# Side-chain substitutions at the interface of a nanobody and a DUF4325 protein

A protein surface that combines helices with the edge of a strand poses a mixed chemical problem. A binder must cover exposed hydrocarbon, accommodate the charged groups scattered among it, and offer hydrogen-bond partners to the backbone, all from a single orientation. The site considered here is of this kind and belongs to a DUF4325 domain-containing protein from Gammaproteobacteria. The binder is a nanobody of 121 residues. Every structure and every effect on binding described here is computed, not measured.

Target sequence: MNIIYHELPSGDLASRNLAIPQRQKIEEAISSQESVIEIDLRSVSSISESYADELFGVLVKTYGQETVLSHMKLVNADDFILHSIASVIKRRSQEFRACA

Starting nanobody sequence: QVQLQESGGGLEQPGGSLRLSCATSGVISDIIMTGWYRQAPGKQRELVATFILGGLEVYADFVEGRFTISRDNAKNTVYLQMNGLRPEDTAVYYCHALRYLQGTGGNESYWGQGTQVTVSS

Here is the predicted structure of the unmutated complex.
């Protein structure tokens, strides 16, 4: 099991387009080998729903909740950022199941 | 709604270990976070560790690999294994759960009563 460290950009993360490169880095860790990515949110001041959805929601839709959650850890995130991320993942998981 | 029952606090020596337990009951199907916060005298409450959707582990920086969060789904219980305890870990440890609110997409926090952890030399 290999641990890969990745720090998210600083500030207010709002642009879905800017989330795509970050999601792709997480995606590489999930899909290319048996590894866990440690995502550091120490510099994140806020995260929009669209950014969080691109970063985590798209991964859940693509790989399923269990796969995504077992391959990552979060560190240094503020409470409201964690709450937003958890809610996005829950909503996407429900939408994924409903479309099946 | 959601009820949280903590146990496992106590007095330990530096370098010692404790295991905290938090049992959840009530409307648990929509719980999306369950974990631990702590509050030391004169300080603000701070995250220690939590699970997102029972699988994504989240830790505070100060944990430094000393604490491990785990779960037993059959008992609806989350544990915090605390090793390498230090005097600065002295605090009241609170169980926290976050409930997803169907319909609105919002969320709501629930808190336990707290369990005292004291580490003294």
């Amino acid at each position: 099991m290999n641990i890969i460290y990745h720090e998210l950009p600083s500030g207010d993360l709002a642009s879905r387009n800017l989330a795509i490169p970050q999601r792709q880095k997480i995606e590489e860790a999930i899909s290319s080998q048996e590894s866990v990515i440690e995502i550091d949110l120490r510099s994140v001041s806020s995260i929009s729903e669209s950014y969080a959805d691109e970063l985590f929601g798209v991964l859940v839709k693509t790989y399923g909740q269990e796969t995504v959650l077992s391959h990552m850890k979060l560190v240094n995130a503020d409470d409201f950022i964690l709450h937003s991320i958890a809610s996005v993942i829950k909503r996407r998981s429900q939408e994924f199941r409903a479309c099946a | 709604q959601v009820q949280l029952q903590e146990s496992g606090g106590g007095l330990e020596q530096p370098g010692g270990s404790l295991r905290l337990s938090c049992a959840t009951s009530g409307v648990i199907s929509d719980i999306i976070m369950t974990g631990w916060y702590r509050q030391a005298p004169g300080k603000q409450r701070e995250l220690v560790a939590t699970f997102i959707l029972g699988g994504l582990e989240v830790y505070a920086d100060f944990v430094e690999g000393r604490f491990t969060i785990s779960r037993d789904n059959a008992k609806n219980t989350v544990y915090l294994q605390m090793n390498g305890l230090r005097p600065e870990d002295t605090a009241v440890y609170y169980c926290h759960a976050l409930r997803y609110l169907q319909g609105t997409g919002g969320n709501e926090s629930y808190w336990g009563q707290g369990t005292q952890v004291t580490v003294s030399s």

Residues are numbered sequentially along each chain, not by an antibody convention. In the starting model, the binder's CDR1 and CDR3 loops lie against the target helix that runs from Asp79 to Gln94. CDR2 reaches from this helix to the one bearing target Leu69 and follows the target strand around Leu74. Each mutant is built on, and compared with, the working design, meaning the best sequence up to that point.

## Ser29 to Tyr

Replacing binder Ser29 with Tyr in CDR1 is predicted to be neutral. The serine only grazes target Lys90, and the tyrosine finds no lasting partner. The position appears to lie at the rim of the interface, where a ring can be accommodated without contributing. Serine is retained.

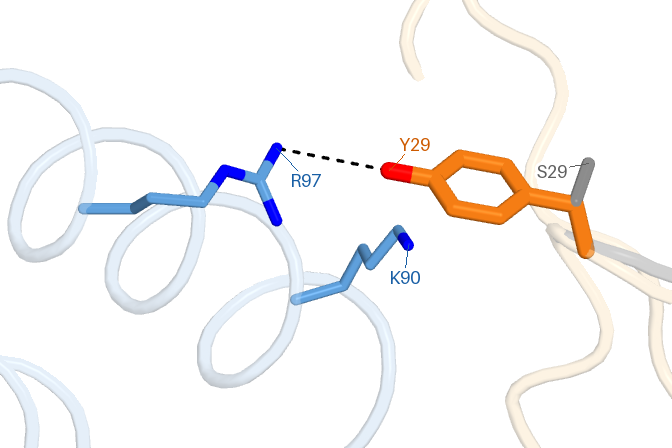
Binder Ser29 to Tyr, with the old side chain in gray, the new one in orange, and target Lys90 and Arg97 in blue. These views use one predicted model apiece and draw its polar contacts as dashes; the discussion ignores those that don't recur across predictions.

## Ile32 to Phe and Tyr59 to Leu

Together, Ile32 to Phe in CDR1 and Tyr59 to Leu in CDR2 are expected to hurt greatly. In the working design, binder Ile32 rests against target Ala86 and Lys90, while the backbone of Tyr59 hydrogen-bonds to that of target Leu74. The mutant cannot be placed reliably on the target and is discarded. A ring at position 32 may crowd the helix, but the two effects cannot be separated.

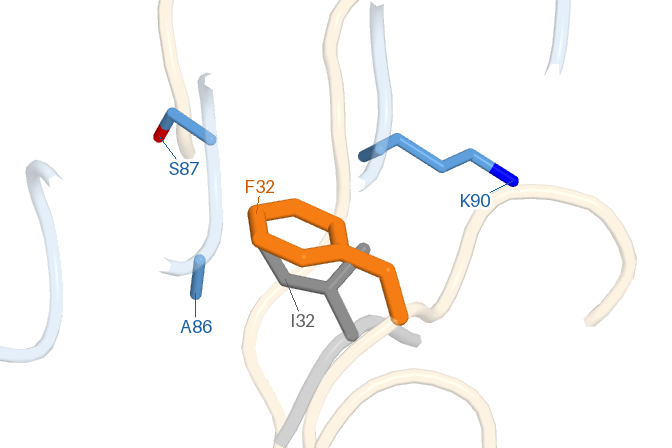
Binder Ile32 to Phe, shown with target Ala86, Ser87 and Lys90.

## Leu53 to Phe

Leu53 to Phe in CDR2 is predicted to be deleterious. The binder's leucine spans two target helices, touching Gln65 and Leu69 on one and Ile89 and Lys90 on the other. Phenylalanine keeps these partners and adds target Ala86, so the contacts alone do not explain the decline. A flat ring may fit this space less comfortably, and leucine stays.

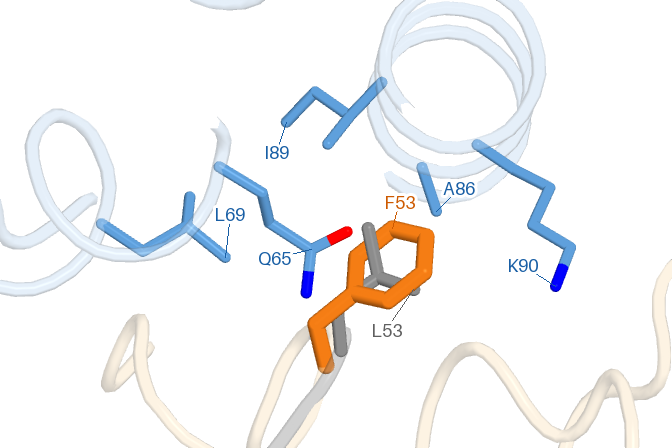
Binder Leu53 to Phe among target Gln65, Leu69, Ala86, Ile89 and Lys90.

## Ile32 to Tyr and Tyr59 to Val

The mutant combining Ile32 to Tyr with Tyr59 to Val is predicted to be strongly deleterious. No dependable complex emerges, so neither the CDR1 packing against target Ala86 and Lys90 nor the CDR2 backbone bond to target Leu74 can be followed. An aromatic residue at binder position 32 is again suspect, and again confounded with a change at 59. Neither substitution is kept.

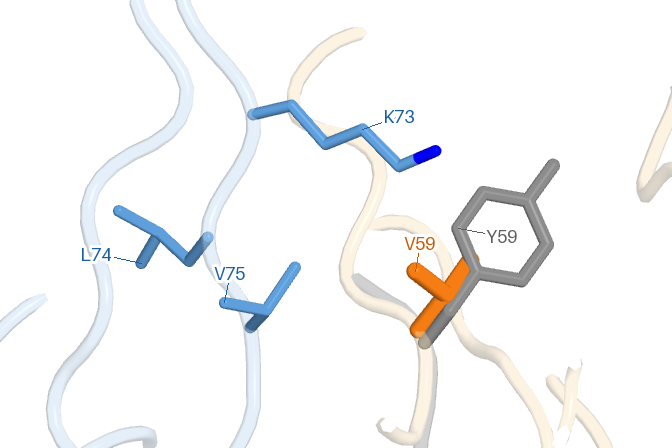
Binder Tyr59 to Val beside target Lys73, Leu74 and Val75.

## Ile32 to Ala

On its own, Ile32 to Ala is expected to hurt severely. Alanine removes most of the hydrocarbon that meets target Ala86 and Lys90, and the binder's position becomes uncertain. This mutant does isolate position 32, and it suggests that the bulk of isoleucine helps to seat CDR1 on the helix. The working design is unchanged.

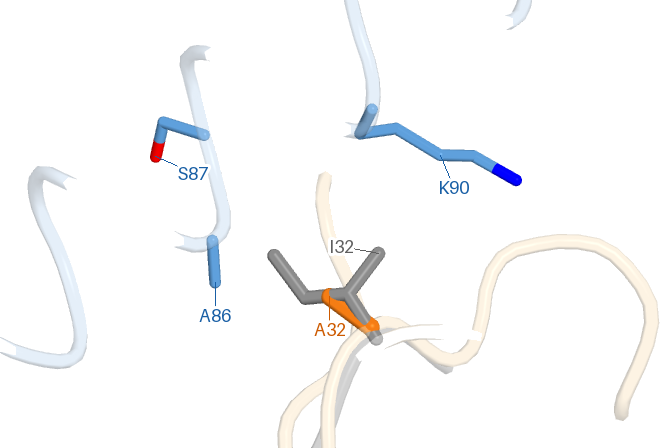
Binder Ile32 to Ala, with target Ala86, Ser87 and Lys90.

## Tyr59 to Lys

Tyr59 to Lys is predicted to be beneficial, and this mutant becomes the working design. Either binder residue makes the same main-chain hydrogen bond to target Leu74, so the contacts leave the gain unexplained. Because that bond uses no side-chain atoms, it can survive even an exchange of an aromatic ring for a flexible, charged chain.

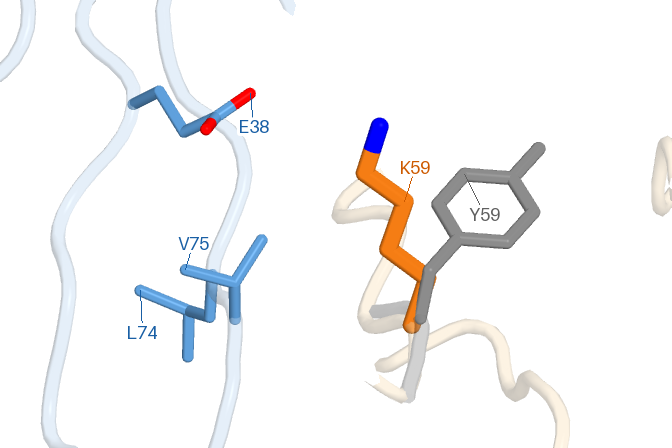
Binder Tyr59 to Lys, shown with target Glu38, Leu74 and Val75.

## Leu56 to Tyr

Changing Leu56 to Tyr in CDR2 is expected to hurt greatly. The leucine nestles among target Leu69, Met72, Lys73 and Leu74. Tyrosine holds only Lys73 and Leu74, hydrogen-bonding to the backbone of the latter, while binder Leu53 picks up target Ala86. However, binder Glu57 and Lys59 lose their backbone bonds to target Leu74. The larger side chain probably levers CDR2 away from the strand, and it is not adopted.

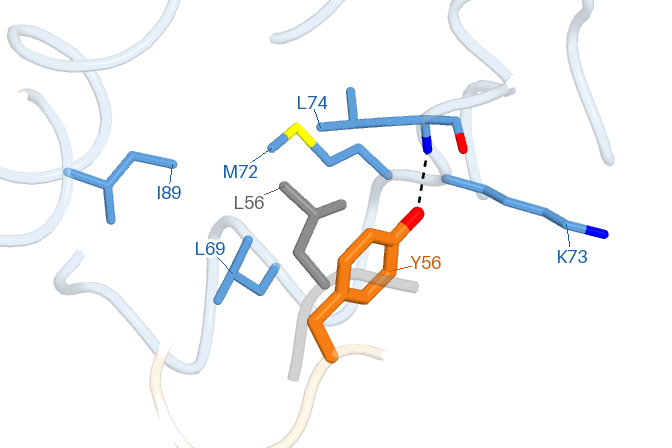
Binder Leu56 to Tyr among target Leu69, Met72, Lys73, Leu74 and Ile89.

## Tyr100 to Trp

In CDR3, Tyr100 to Trp is expected to make little difference. The binder's tyrosine lies over target Ser87 and Lys90, and tryptophan extends this coverage to Arg91 and Gln94. These added target residues are polar and flexible, so covering them may return little more than it costs to displace their water. Tyrosine remains.

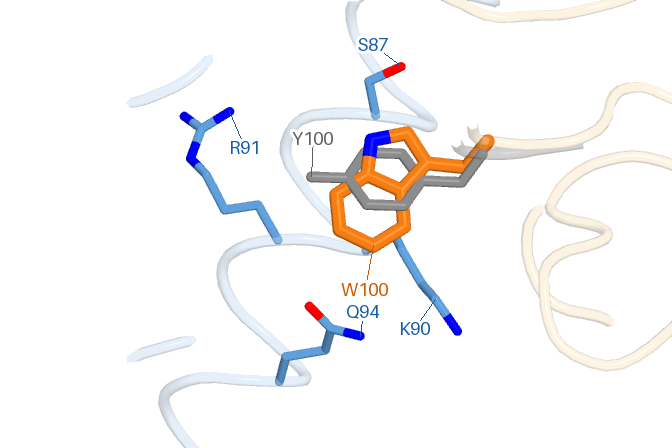
Binder Tyr100 to Trp, with target Ser87, Lys90, Arg91 and Gln94.

## Ile52 to Asn

Ile52 to Asn in CDR2 is predicted to be highly deleterious. Isoleucine contacts the methyl group of target Ala86, whereas the asparagine mutant yields no trustworthy arrangement of the two proteins. An amide needs hydrogen-bond partners, which this nonpolar part of the helix probably cannot supply. Isoleucine is kept.

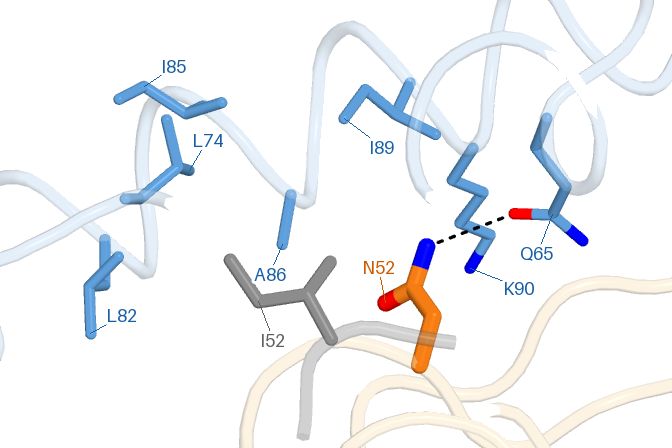
Binder Ile52 to Asn, with target residues including Leu74, Leu82, Ile85, Ala86 and Ile89.

## Leu56 to Phe

The substitution of Leu56 to Phe is expected to hurt. The ring keeps target Leu69, Met72 and Leu74 but gives up Lys73. Elsewhere, binder His96 and Asn107 gain contact with target His83, and binder Tyr100 with target Arg91. As with tyrosine, binder Glu57 and Lys59 lose their backbone bonds to target Leu74, which implicates the ring itself more than the hydroxyl. The working design retains leucine.

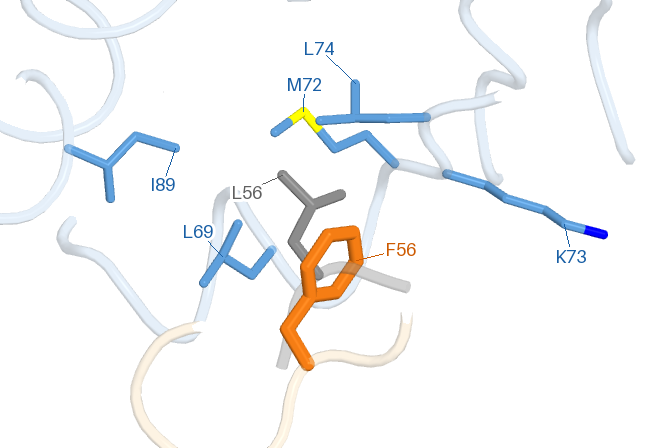
Binder Leu56 to Phe among target Leu69, Met72, Lys73, Leu74 and Ile89.

## Leu98 to Tyr

A neutral effect is predicted for Leu98 to Tyr in CDR3. Both side chains lean on target His83, but the mutant loses the hydrogen bonds from binder Gln102 to target Gln94 and from binder Asn107 to target Ser87. Either those bonds are worth little or the ring compensates for them. The substitution is not carried forward.

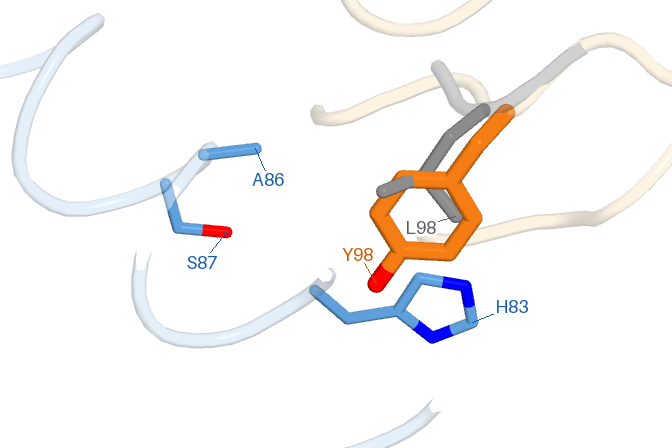
Binder Leu98 to Tyr beside target His83, Ala86 and Ser87.

## Met33 to Leu and Lys59 to Tyr

Met33 to Leu in CDR1, paired with the reversion of Lys59 to Tyr, is expected to help, and both enter the working design. Methionine touches target Leu82, His83 and Ala86, and leucine keeps Leu82 and Ala86. Binder Thr50 and Ile52 now also reach target Leu82. Along the strand, the restored Tyr59 makes backbone bonds to target Asn76 as well as Leu74, and binder Glu57 regains the salt bridge to target Lys73 seen in the starting model.

The shorter leucine may let the binder settle more closely around target Leu82. It is tested here only alongside the reversion, however, so the gain belongs to the pair.

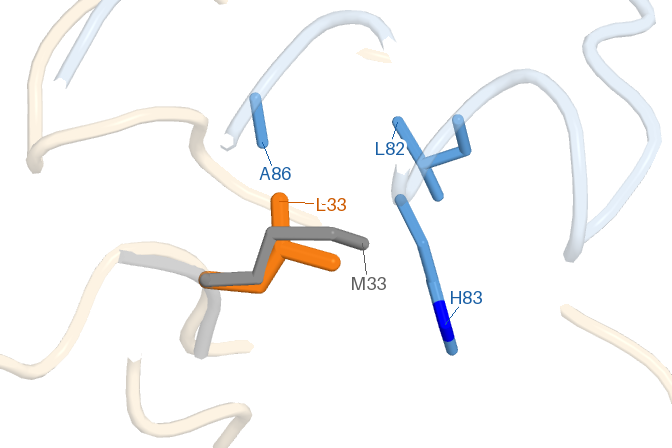
Binder Met33 to Leu, with target Leu82, His83 and Ala86.

## Leu33 to Val and Gly55 to Phe

Combining Leu33 to Val with Gly55 to Phe in CDR2 is predicted to be deleterious. Valine loses target Leu82 and scarcely reaches Ala86. Where glycine only brushes target Leu69, phenylalanine lies against Glu66 and Leu69, and binder Leu53 also gains contact with that leucine. The loss at position 33 may outweigh the new packing, although neither change is isolated. Both are set aside.

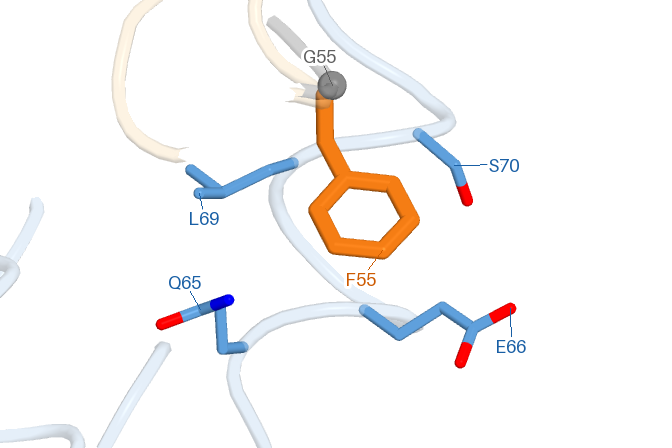
Binder Gly55 to Phe, shown with target Gln65, Glu66, Leu69 and Ser70.

## Leu33 to Ile

Leu33 to Ile is expected to hurt severely. Isoleucine keeps target Leu82 and Ala86 and adds His83, yet binder Thr50 and Ile52 both lose their hold on target Leu82. Like valine, isoleucine branches at the beta carbon, and bulk so near the backbone may prevent its neighbors from closing on the helix. Since leucine and isoleucine are isomers, shape is the likely cause. Leucine stays.

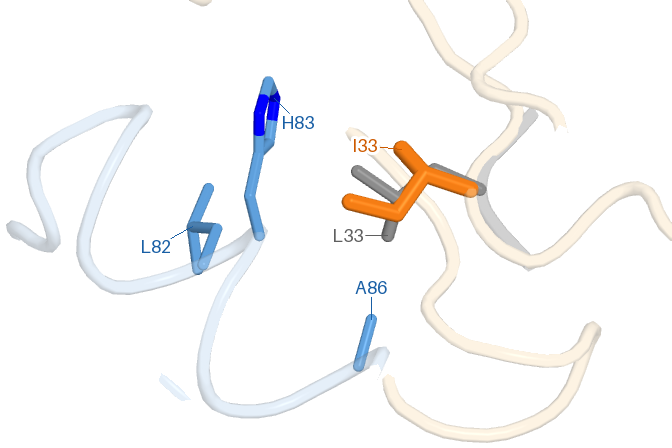
Binder Leu33 to Ile beside target Leu82, His83 and Ala86.

## Leu53 to Gly and Tyr59 to Pro

A strongly deleterious effect is predicted for Leu53 to Gly with Tyr59 to Pro. Leucine's packing against target Gln65, Ile89 and Lys90 gives way to glancing contact with Gln65 and Leu69. Proline, which has no amide hydrogen to donate, touches target Val75 but makes none of tyrosine's backbone bonds to Leu74 and Asn76. Binder Leu33, Thr50 and Ile52 also release target Leu82. Either substitution could account for the damage, and neither is kept.

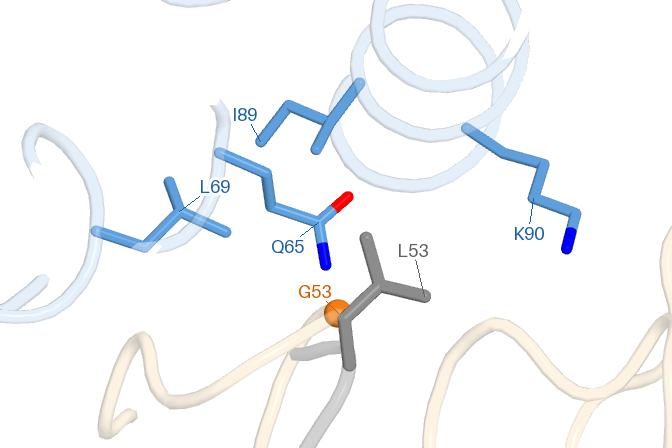
Binder Leu53 to Gly, with target Gln65, Leu69, Ile89 and Lys90.

## Ile52 to Tyr

Changing Ile52 to Tyr is expected to hurt greatly. In the working design, the isoleucine sits against target Leu82 and Ala86, while the mutant has no credible binding orientation. Taken with the asparagine result, this suggests a confined, nonpolar space that suits neither a small amide nor a large phenol. Isoleucine again remains.

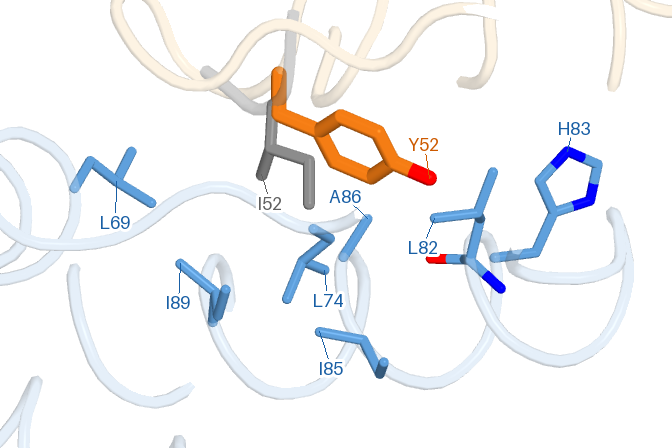
Binder Ile52 to Tyr, with target residues including Leu74, Leu82, Ile85, Ala86 and Ile89.

## Asp30 to Trp and Asn107 to Leu

Asp30 to Trp in CDR1 and Asn107 to Leu in CDR3 are jointly predicted to be highly deleterious. Tryptophan replaces the salt bridge to target Lys90 with packing against Lys90 and Gln94. Leucine trades the hydrogen bond to target Ser87 for contact with His83. Binder Tyr100 also leaves target Ser87 and Lys90, and binder Gln102 loses its bond to target Gln94. This stretch of helix seems to prefer its polar partners, though the share of each is unknown. The mutant is discarded.

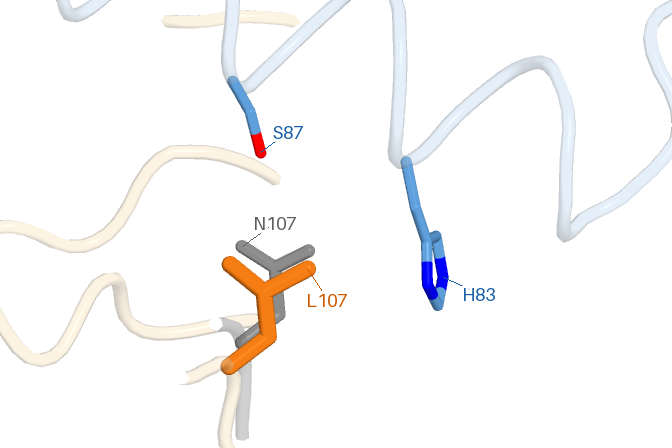
Binder Asn107 to Leu beside target His83 and Ser87.

## Gly55 to Ile

Gly55 to Ile is expected to help and joins the working design. Glycine makes only marginal contact with target Leu69, whereas isoleucine covers Glu66, Leu69 and Ser70. Binder Leu53 also comes against target Leu69. The added hydrocarbon probably fills vacant space beside this helix. Phenylalanine reaches much the same surface, but its contribution is obscured by the accompanying valine at position 33.

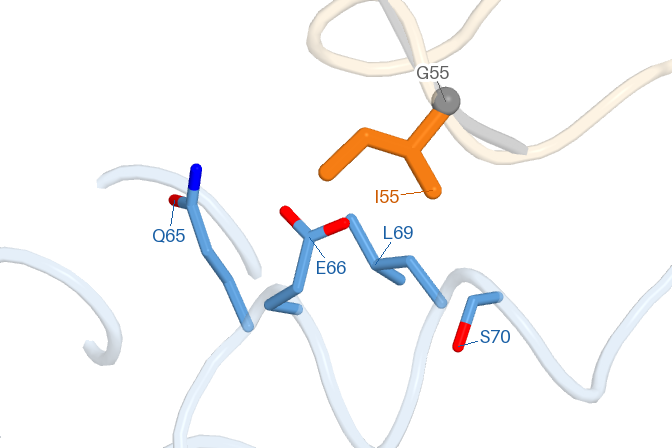
Binder Gly55 to Ile, shown with target Gln65, Glu66, Leu69 and Ser70.

## Thr50 to Asp and Gln102 to Arg

The mutant carrying Thr50 to Asp in CDR2 and Gln102 to Arg in CDR3 is predicted to be strongly deleterious. In the working design, threonine abuts target Leu82 and glutamine only skims target Lys90 and Gln94. The mutant complex cannot be modelled with confidence. Burying a carboxylate against leucine is a plausible cause, although a role for the arginine cannot be excluded. Neither substitution is adopted.

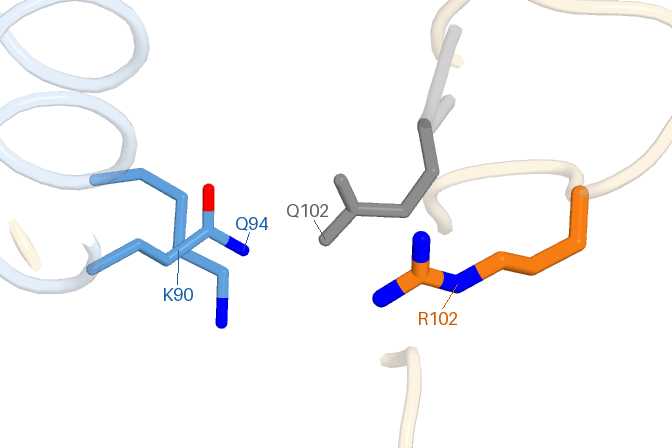
Binder Gln102 to Arg, superimposed on the working design's pose, with target Lys90 and Gln94.

## The resulting design

The best design overall differs from the start by Met33 to Leu and Gly55 to Ile, position 59 having returned to tyrosine. It is predicted to be a large improvement on the starting nanobody, and its interface is modelled with confidence.

Final nanobody sequence: QVQLQESGGGLEQPGGSLRLSCATSGVISDIILTGWYRQAPGKQRELVATFILGILEVYADFVEGRFTISRDNAKNTVYLQMNGLRPEDTAVYYCHALRYLQGTGGNESYWGQGTQVTVSS

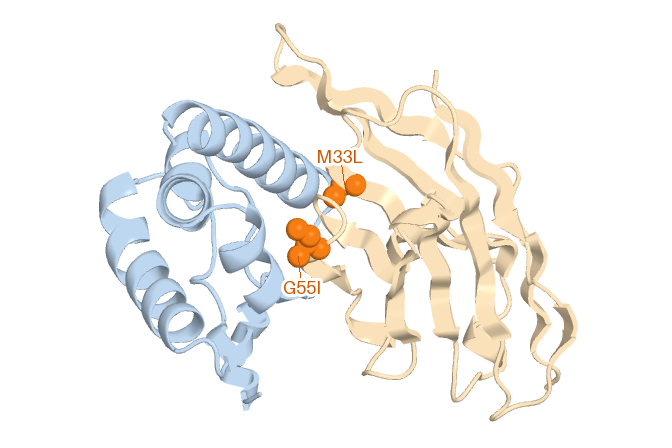
The final complex, with the target in pale blue, the binder in pale orange, and the substituted side chains Leu33 and Ile55 as orange spheres.

## What the target wants from a binder

The predictions favor a closely fitted aliphatic center. Binder Ile32, Leu33 and Ile52 surround target Ala86, while Leu33, Thr50, Ile52 and Val58 gather on target Leu82. Binder Leu53, Ile55 and Leu56 extend the nonpolar surface over target Leu69. Shape appears to matter as much as hydrophobicity, with leucine favored at 33, 53 and 56, and isoleucine at 32, 52 and 55.

Beside this center, the models favor backbone pairing of binder positions 57 and 59 with target Leu74, which either tyrosine or lysine at 59 can support. Polar partners line the rim of the final model, where binder Asp30, Glu57 and Asp61 form salt bridges with target Lys90, Lys73 and Arg42, respectively, and binder Tyr37 and Asn107 hydrogen-bond to target Asp79 and Ser87. The larger aromatics tried at binder positions 29, 98 and 100 bring no expected gain.

The predictions argue against aromatic rings at binder positions 52, 53 and 56, truncation at 32, an amide at 52 and beta branching at 33. On the weaker evidence of paired substitutions, they also discourage rings at 32, a charge at 50, glycine at 53, proline at 59, and hydrophobic replacements for Asp30 and Asn107.